# An antibody against a Moraxella CDI immunity protein

An aspartate on a short helix stood out at this site, with a second acid about a turn away and a histidine in the loop just beyond. The target was a CDI immunity protein domain-containing protein from Moraxella, possibly a single domain of it, and the binder was an antibody Fv. Nothing was tested at the bench, so every structure and every effect on binding is a model's prediction.

Target sequence: MNTIFNNIDVLDKFSTAKLFFNLVYQDNYFLTVIDYLIDRHGFVSDDIGCVFPDPDSYYEEDHFDGVRFFIGGQELTVSDDEFKNLLYEACEKYNKIHPNYNFFGTEPD

Starting antibody: VH: QVQLLESGGKLVKPGGSLRLSCAASGFSFSYKRMIWIRQAPGKGLEWISYIGYTGNRKIYADSLMGRFTISRDNAKNSLYLQMNSLRTEDTAVYYCARLSQLSHDKPIGPNNIDHWGQGTLVTVSS VL: DIVMTQSPLSLPVTPGEPASISCRSSQSLLDILGLDLLEWYLQKPGQSPQLLIYLASERFSGVPDRFSGSGSGTDFTLKISRVEAEDAGVYYCMQSLRRRFTFGGGTKVEIK

Numbering runs sequentially along each chain. Antibody residues are labelled heavy or light, and residues with neither label belong to the target.

At the start, heavy R33, Y50, Y53 and R57 and light R99 surrounded that aspartate, D39, with heavy R57 and light R99 also pairing with D35. Light I32 and L33 rested on Y29, while heavy S28 and Y31 met the loop from P53 to D56.

## Heavy G to N at position 52, G to S at 109, P to G at 110; light I to V at 32

Predicted binding improved with these mutations, and all were carried forward. In CDR-H2, heavy N52 hydrogen-bonded to D39, which glycine had only grazed. In CDR-H3, heavy S109 came near Y36 and H41, and heavy G110 replaced proline's packing on H41 with a backbone hydrogen bond. Light V32 in CDR-L1 still lay on Y29 and T32. The polar additions plausibly helped, but no mutation was isolated.

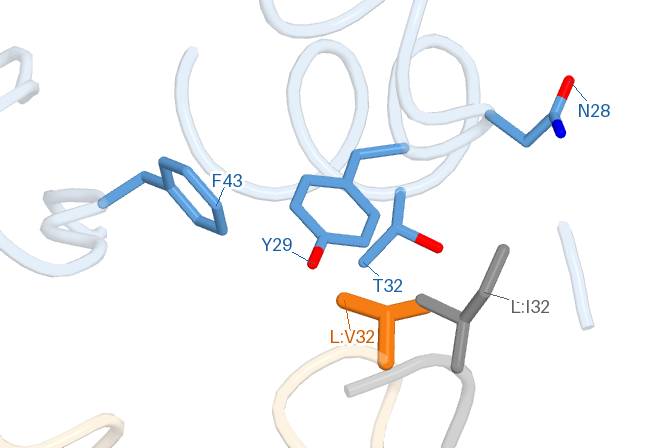
Light I to V at position 32 beside target Y29 and T32, with the old side chain gray, the new one orange and target residues blue. Dashes in these pictures mark polar contacts in a single prediction; only those that persist from model to model count as bonds in the text.

## Heavy Q to F at position 101, P to I at 107; light V to N at 32

This variant was far less likely to bind, by the model, and was dropped. No reliable pose emerged. Heavy Q101 in CDR-H3 had hydrogen-bonded to the backbone of P53, which a phenylalanine side chain cannot do, and asparagine may have suited light V32's ledge on Y29 poorly. Heavy P107 had made no lasting contact.

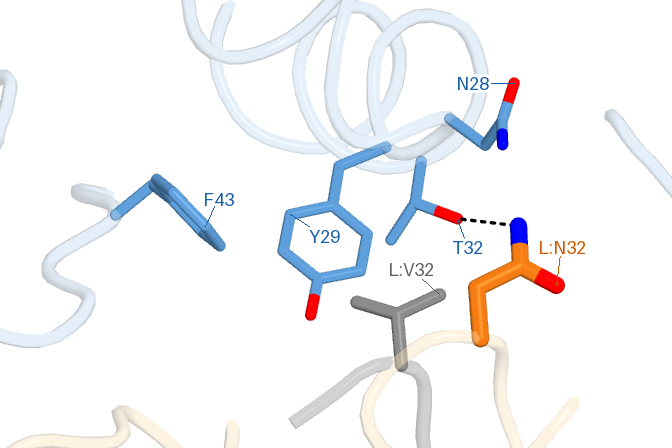
Light V to N at position 32, near target N28, Y29, T32 and F43.

## Heavy Y to P at position 53

Computed binding rose sharply with this CDR-H2 mutation, and the variant became the best design so far. Tyrosine had rested on D39 and R40, whereas proline touched only D39, and heavy R33 stopped packing on D39. These losses do not explain the gain. Proline may have stiffened the loop in a useful shape.

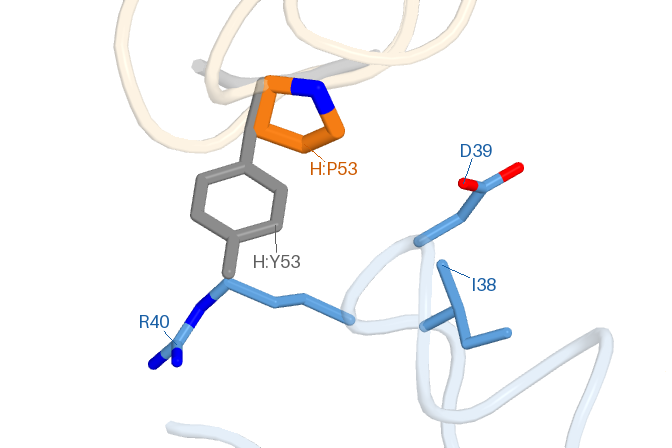
Heavy Y to P at position 53, beside target I38, D39 and R40.

## Light R to S at position 98

This CDR-L3 mutation was predicted to be harmless but no help, and was not kept. Arginine had only brushed E107 and D109, and serine held no steady contact. Opposite charges so loosely associated probably contributed little.

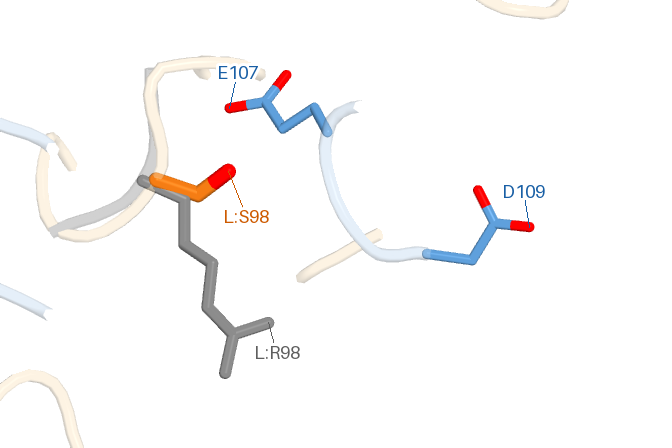
Light R to S at position 98, with target E107 and D109.

## Heavy T to D at position 54, P to I at 107, N to Y at 111

The variant was expected to be a stronger binder and became the best design so far. Heavy Y111 in CDR-H3 packed against Y36 and H41, where asparagine had just skimmed H41. Heavy D54 stayed clear of the target, and heavy I107 touched V44 less than proline had.

Heavy R33 gained hydrogen bonds to the backbone of D39 and R40, and heavy K106 paired backbone to backbone with D46, while heavy K32 lost salt bridges to D54 and D56. A ring settling against other rings is an appealing explanation, though the mutations came together.

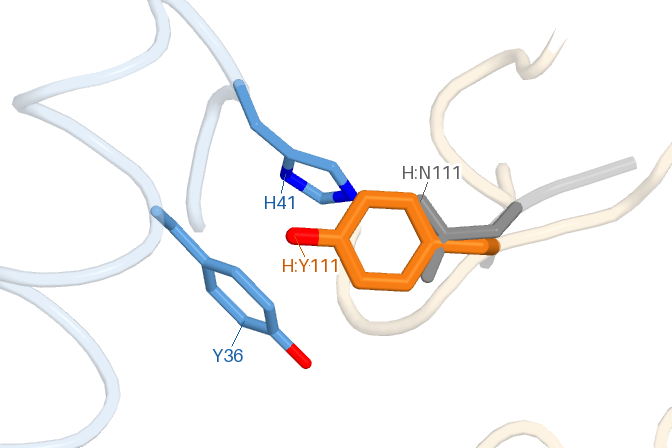
Heavy N to Y at position 111, beside target Y36 and H41.

## Heavy F to G at position 27, N to K at 52, S to D at 109

Predicted binding was greatly reduced, and the variant was discarded. Without a trustworthy pose, only the old contacts offered clues. Heavy N52 had hydrogen-bonded to D39 and heavy S109 to Y36, and aspartate brought negative charge toward an already acidic target. Heavy F27 had scarcely touched D56, but its ring may have supported CDR-H1.

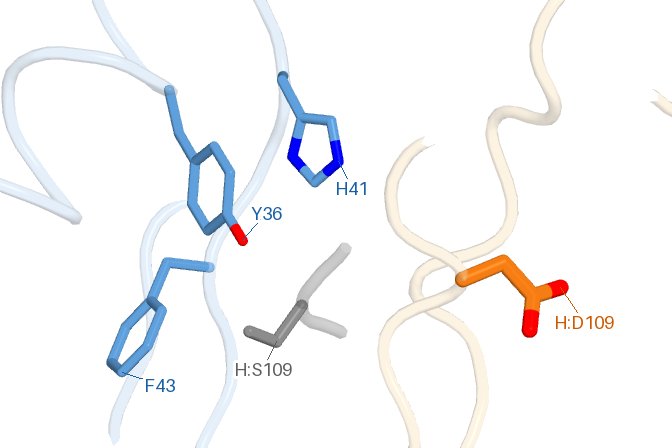
Heavy S to D at position 109, laid onto the earlier design's pose, with target Y36, H41 and F43.

## Heavy N to R at position 52

Predicted binding was essentially unchanged, so asparagine stayed. Arginine replaced the hydrogen bond to D39 with a salt bridge and reached the backbone of I38, but heavy R57 lost its bond to the backbone of D35. The neighbouring arginines may simply have traded benefits.

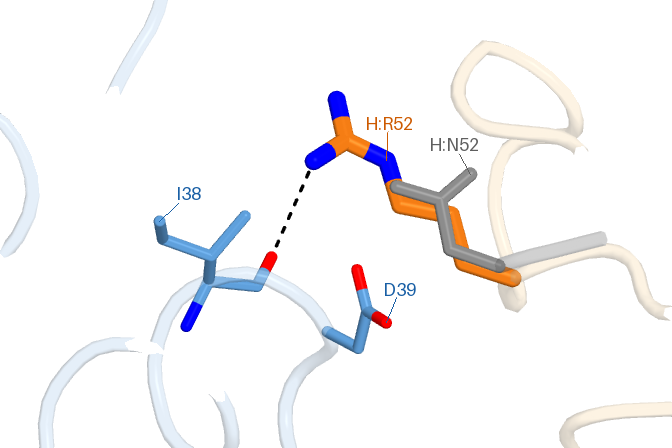
Heavy N to R at position 52, beside target I38 and D39.

## Heavy G to Q at position 110

This CDR-H3 mutation was predicted to be very harmful and was rejected. The backbone still bonded to H41 but no longer to Y36. Heavy K106, I108 and S109 also lost their hydrogen bonds to D46, V44 and Y36, respectively. New salt bridges from heavy K32 to D54 and D56 did not compensate. Glycine's small size or backbone freedom probably let the whole loop lie against the target.

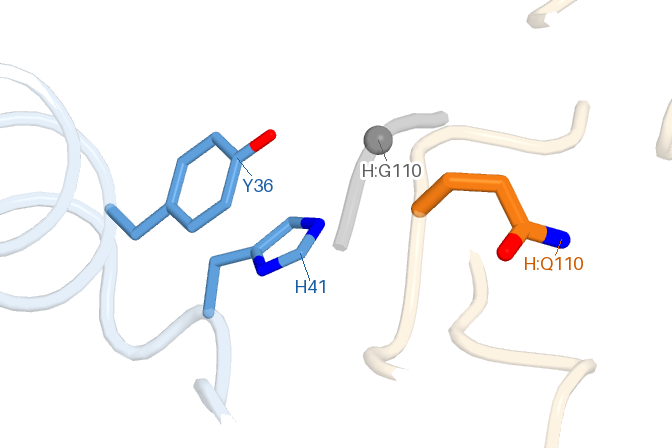
Heavy G to Q at position 110, beside target Y36 and H41.

## Heavy Y to H at position 31, Y to P at 50, Q to E at 101, G to S at 110

Computed binding fell steeply, and none of these mutations was kept. Heavy H31 preserved the packing on P53 and P55, and heavy E101 added a hydrogen bond to H41. However, heavy P50 gave up tyrosine's hold on D39, and heavy N52 lost its hydrogen bond there too. Heavy S110, like glutamine, lost the backbone bond to Y36. Both the D39 cluster and CDR-H3 seemed to suffer.

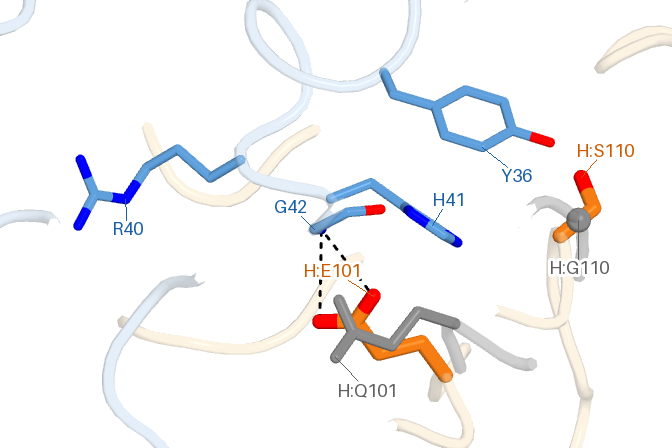
Heavy Q to E at position 101 and G to S at 110, with target Y36, R40, H41 and G42.

## Heavy R to F at position 57

A weaker binder was expected from this CDR-H2 mutation, so arginine stayed. Phenylalanine kept the packing on I38 but lost the salt bridges to D35 and D39 and the bond to D35's backbone. Heavy N52 shifted from D39 to the backbone of I38, and heavy Y111 picked up a hydrogen bond to D39. An uncharged ring apparently could not replace a cation spanning these acids.

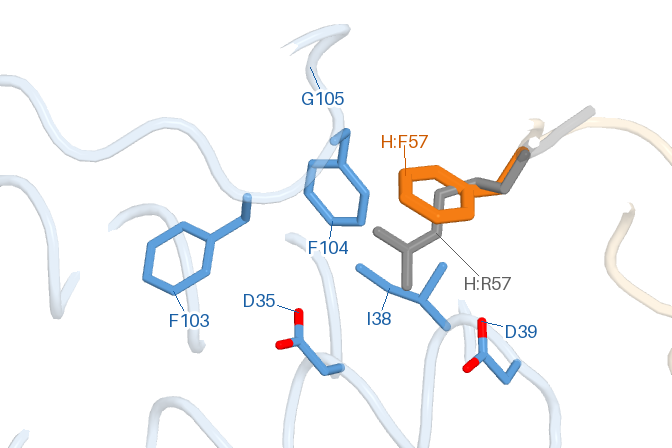
Heavy R to F at position 57, with target D35, I38, D39 and F103 to G105.

## Heavy K to R at position 32, Y to S at 111; light R to N at 99

By the model, this variant was much less likely to bind, and it was set aside. Heavy S111 abandoned the packing on Y36 and H41. Light N99 in CDR-L3 offered a hydrogen bond to D39 in place of salt bridges to D35 and D39. Heavy position 32 had no steady contact before or after. The pose shifted, perhaps because ring packing and charge pairing went together.

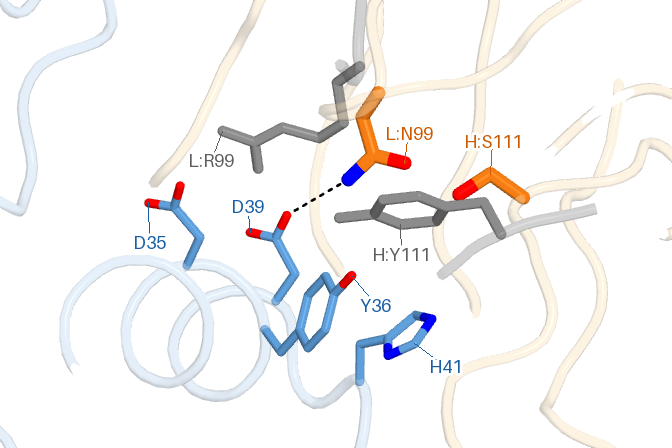
Light R to N at position 99 and heavy Y to S at 111, with target D35, Y36, D39 and H41.

## Heavy R to Y at position 33, R to H at 57, I to Y at 108

Computed binding went down, and the best design so far stood. Heavy Y33 in CDR-H1 kept arginine's bonds to the target backbone and added H41's. Heavy H57 hydrogen-bonded to D39 but lost the salt bridges. Heavy Y108 reached V51 yet gave up isoleucine's backbone pairing with V44. The added reach probably did not repay the lost charge and strand pairing.

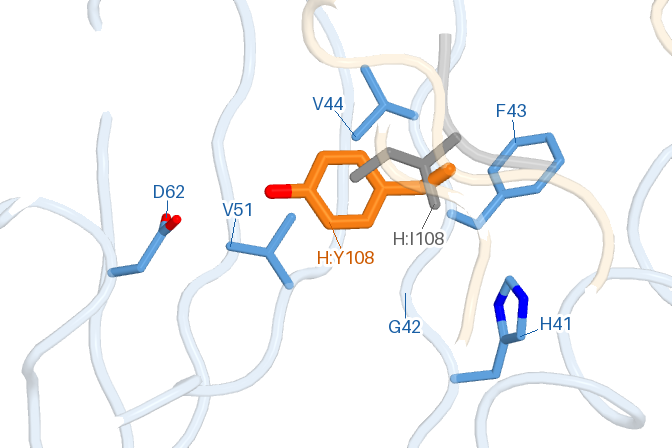
Heavy I to Y at position 108, with target H41 to V44, V51 and D62.

## Heavy Y to V at position 31, I to F at 108; light V to W at 32

These mutations were predicted to be strongly harmful together and were dropped. Light W32 extended its packing to Y36 and F43, but heavy F108 left the stretch from G42 to V44, and heavy S109 and Y111 lost Y36. Heavy V31 no longer covered P53 and P55. The larger rings may have crowded CDR-H3 out of place.

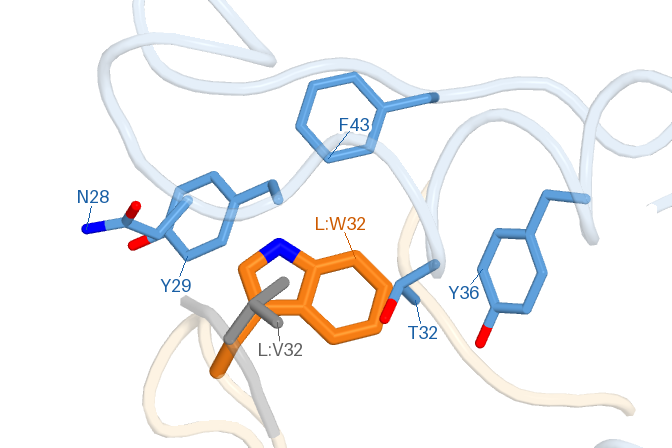
Light V to W at position 32, with target N28, Y29, T32, Y36 and F43.

## Heavy N to K at position 52, R to T at 57, Q to T at 101, Y to M at 111

Predicted binding dropped far below the best design so far, and the variant was discarded. Its pose was too uncertain to read. The replaced residues had held D35, D39, Y36, H41 and G42, so much of the central interface was disturbed at once and no single cause could be assigned.

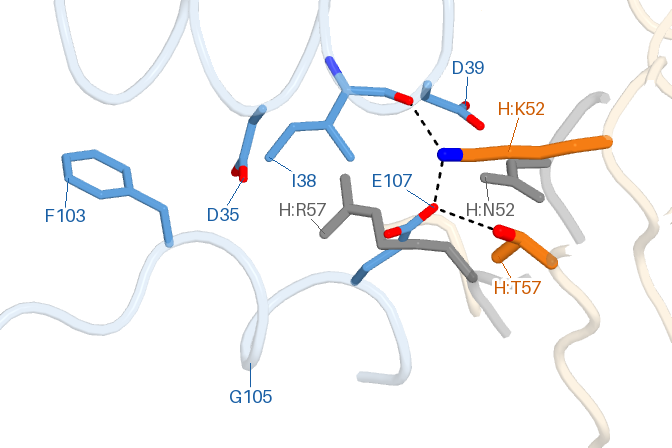
Heavy R to T at position 57 and N to K at 52, with target D35, I38, D39, F103, G105 and E107.

## Heavy Q to L at position 101, I to M at 108, Y to R at 111; light L to I at 33

This combination was expected to bind much more weakly and was not kept. Heavy R111 formed a salt bridge with D35 at the cost of packing on Y36 and H41. Heavy L101 lost glutamine's bond to the backbone of G42, heavy M108 lost V44, and light I33 retained only F43. The new charge pair seemed a poor exchange for that close fit.

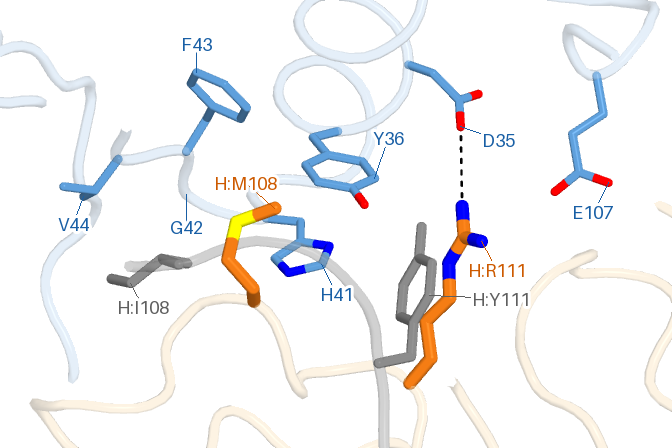
Heavy I to M at position 108 and Y to R at 111, with target D35, Y36, H41 to V44 and E107.

## Light L to R at position 33

This CDR-L1 mutation reduced predicted binding, so leucine stayed. Arginine still touched F43 and S45 but left Y29, and heavy K106 and I108 lost their backbone pairing with D46 and V44. Leucine probably suited this aromatic patch better and helped seat CDR-H3 next door.

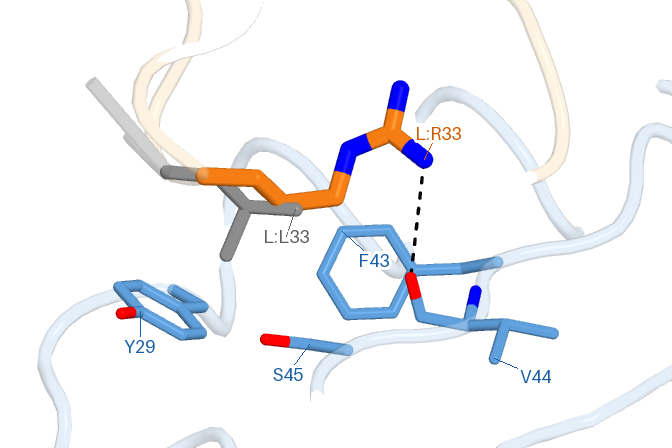
Light L to R at position 33, with target Y29, F43, V44 and S45.

## Heavy K to R at position 106, S to G at 109; light V to H at 32

The model made this variant less likely to bind, and it was not adopted. Heavy R106 lost the backbone pairing with D46, and heavy G109 lacked the hydroxyl that had bonded to Y36. Light H32 gained a backbone hydrogen bond to Y29 but stopped packing on T32. A loosened CDR-H3 was a plausible cause.

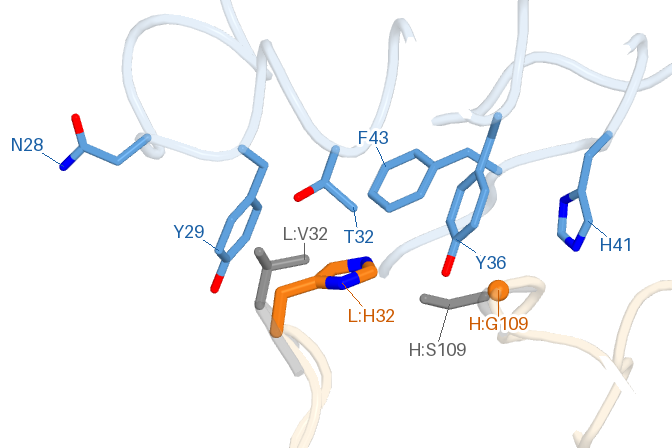
Light V to H at position 32 and heavy S to G at 109, with target N28, Y29, T32, Y36, H41 and F43.

## The resulting design

The best design overall was the fifth variant, carrying heavy N52, P53, D54, I107, S109, G110 and Y111 with light V32. Its predicted binding was far better than the starting antibody's, and its interface was modelled with confidence.

Final antibody: VH: QVQLLESGGKLVKPGGSLRLSCAASGFSFSYKRMIWIRQAPGKGLEWISYINPDGNRKIYADSLMGRFTISRDNAKNSLYLQMNSLRTEDTAVYYCARLSQLSHDKIISGYNIDHWGQGTLVTVSS VL: DIVMTQSPLSLPVTPGEPASISCRSSQSLLDVLGLDLLEWYLQKPGQSPQLLIYLASERFSGVPDRFSGSGSGTDFTLKISRVEAEDAGVYYCMQSLRRRFTFGGGTKVEIK

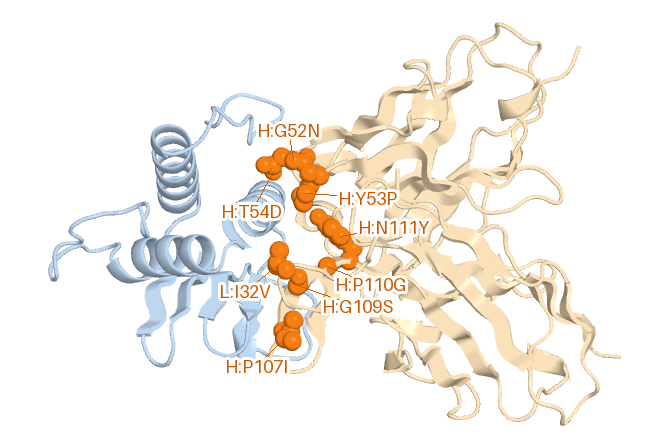
The whole final complex, with the target pale blue, the antibody pale orange and side chains that differ from the start as orange spheres.

## What this target wants from a binder

Around D35 and D39, the predictions favored cations and hydrogen-bond donors: arginine at heavy 57 and light 99, tyrosine at heavy 50, and asparagine or arginine at heavy 52, with proline alongside at heavy 53.

From Y36 to D46, they favored a CDR-H3 lying close enough to bond through its backbone. Glycine at heavy 110 had the clearest support. Heavy Q101, K106, I108, S109 and Y111 completed the fit, though they were only changed in combinations. Near Y29 and F43, modest hydrophobic side chains were favored, particularly leucine at light 33.

The predictions argued against a side chain at heavy 110, removing the charge at heavy 57, or adding one at light 33. Extra contacts, including peripheral salt bridges from heavy K32, did not rescue variants in which CDR-H3 lost its backbone bonds to the target.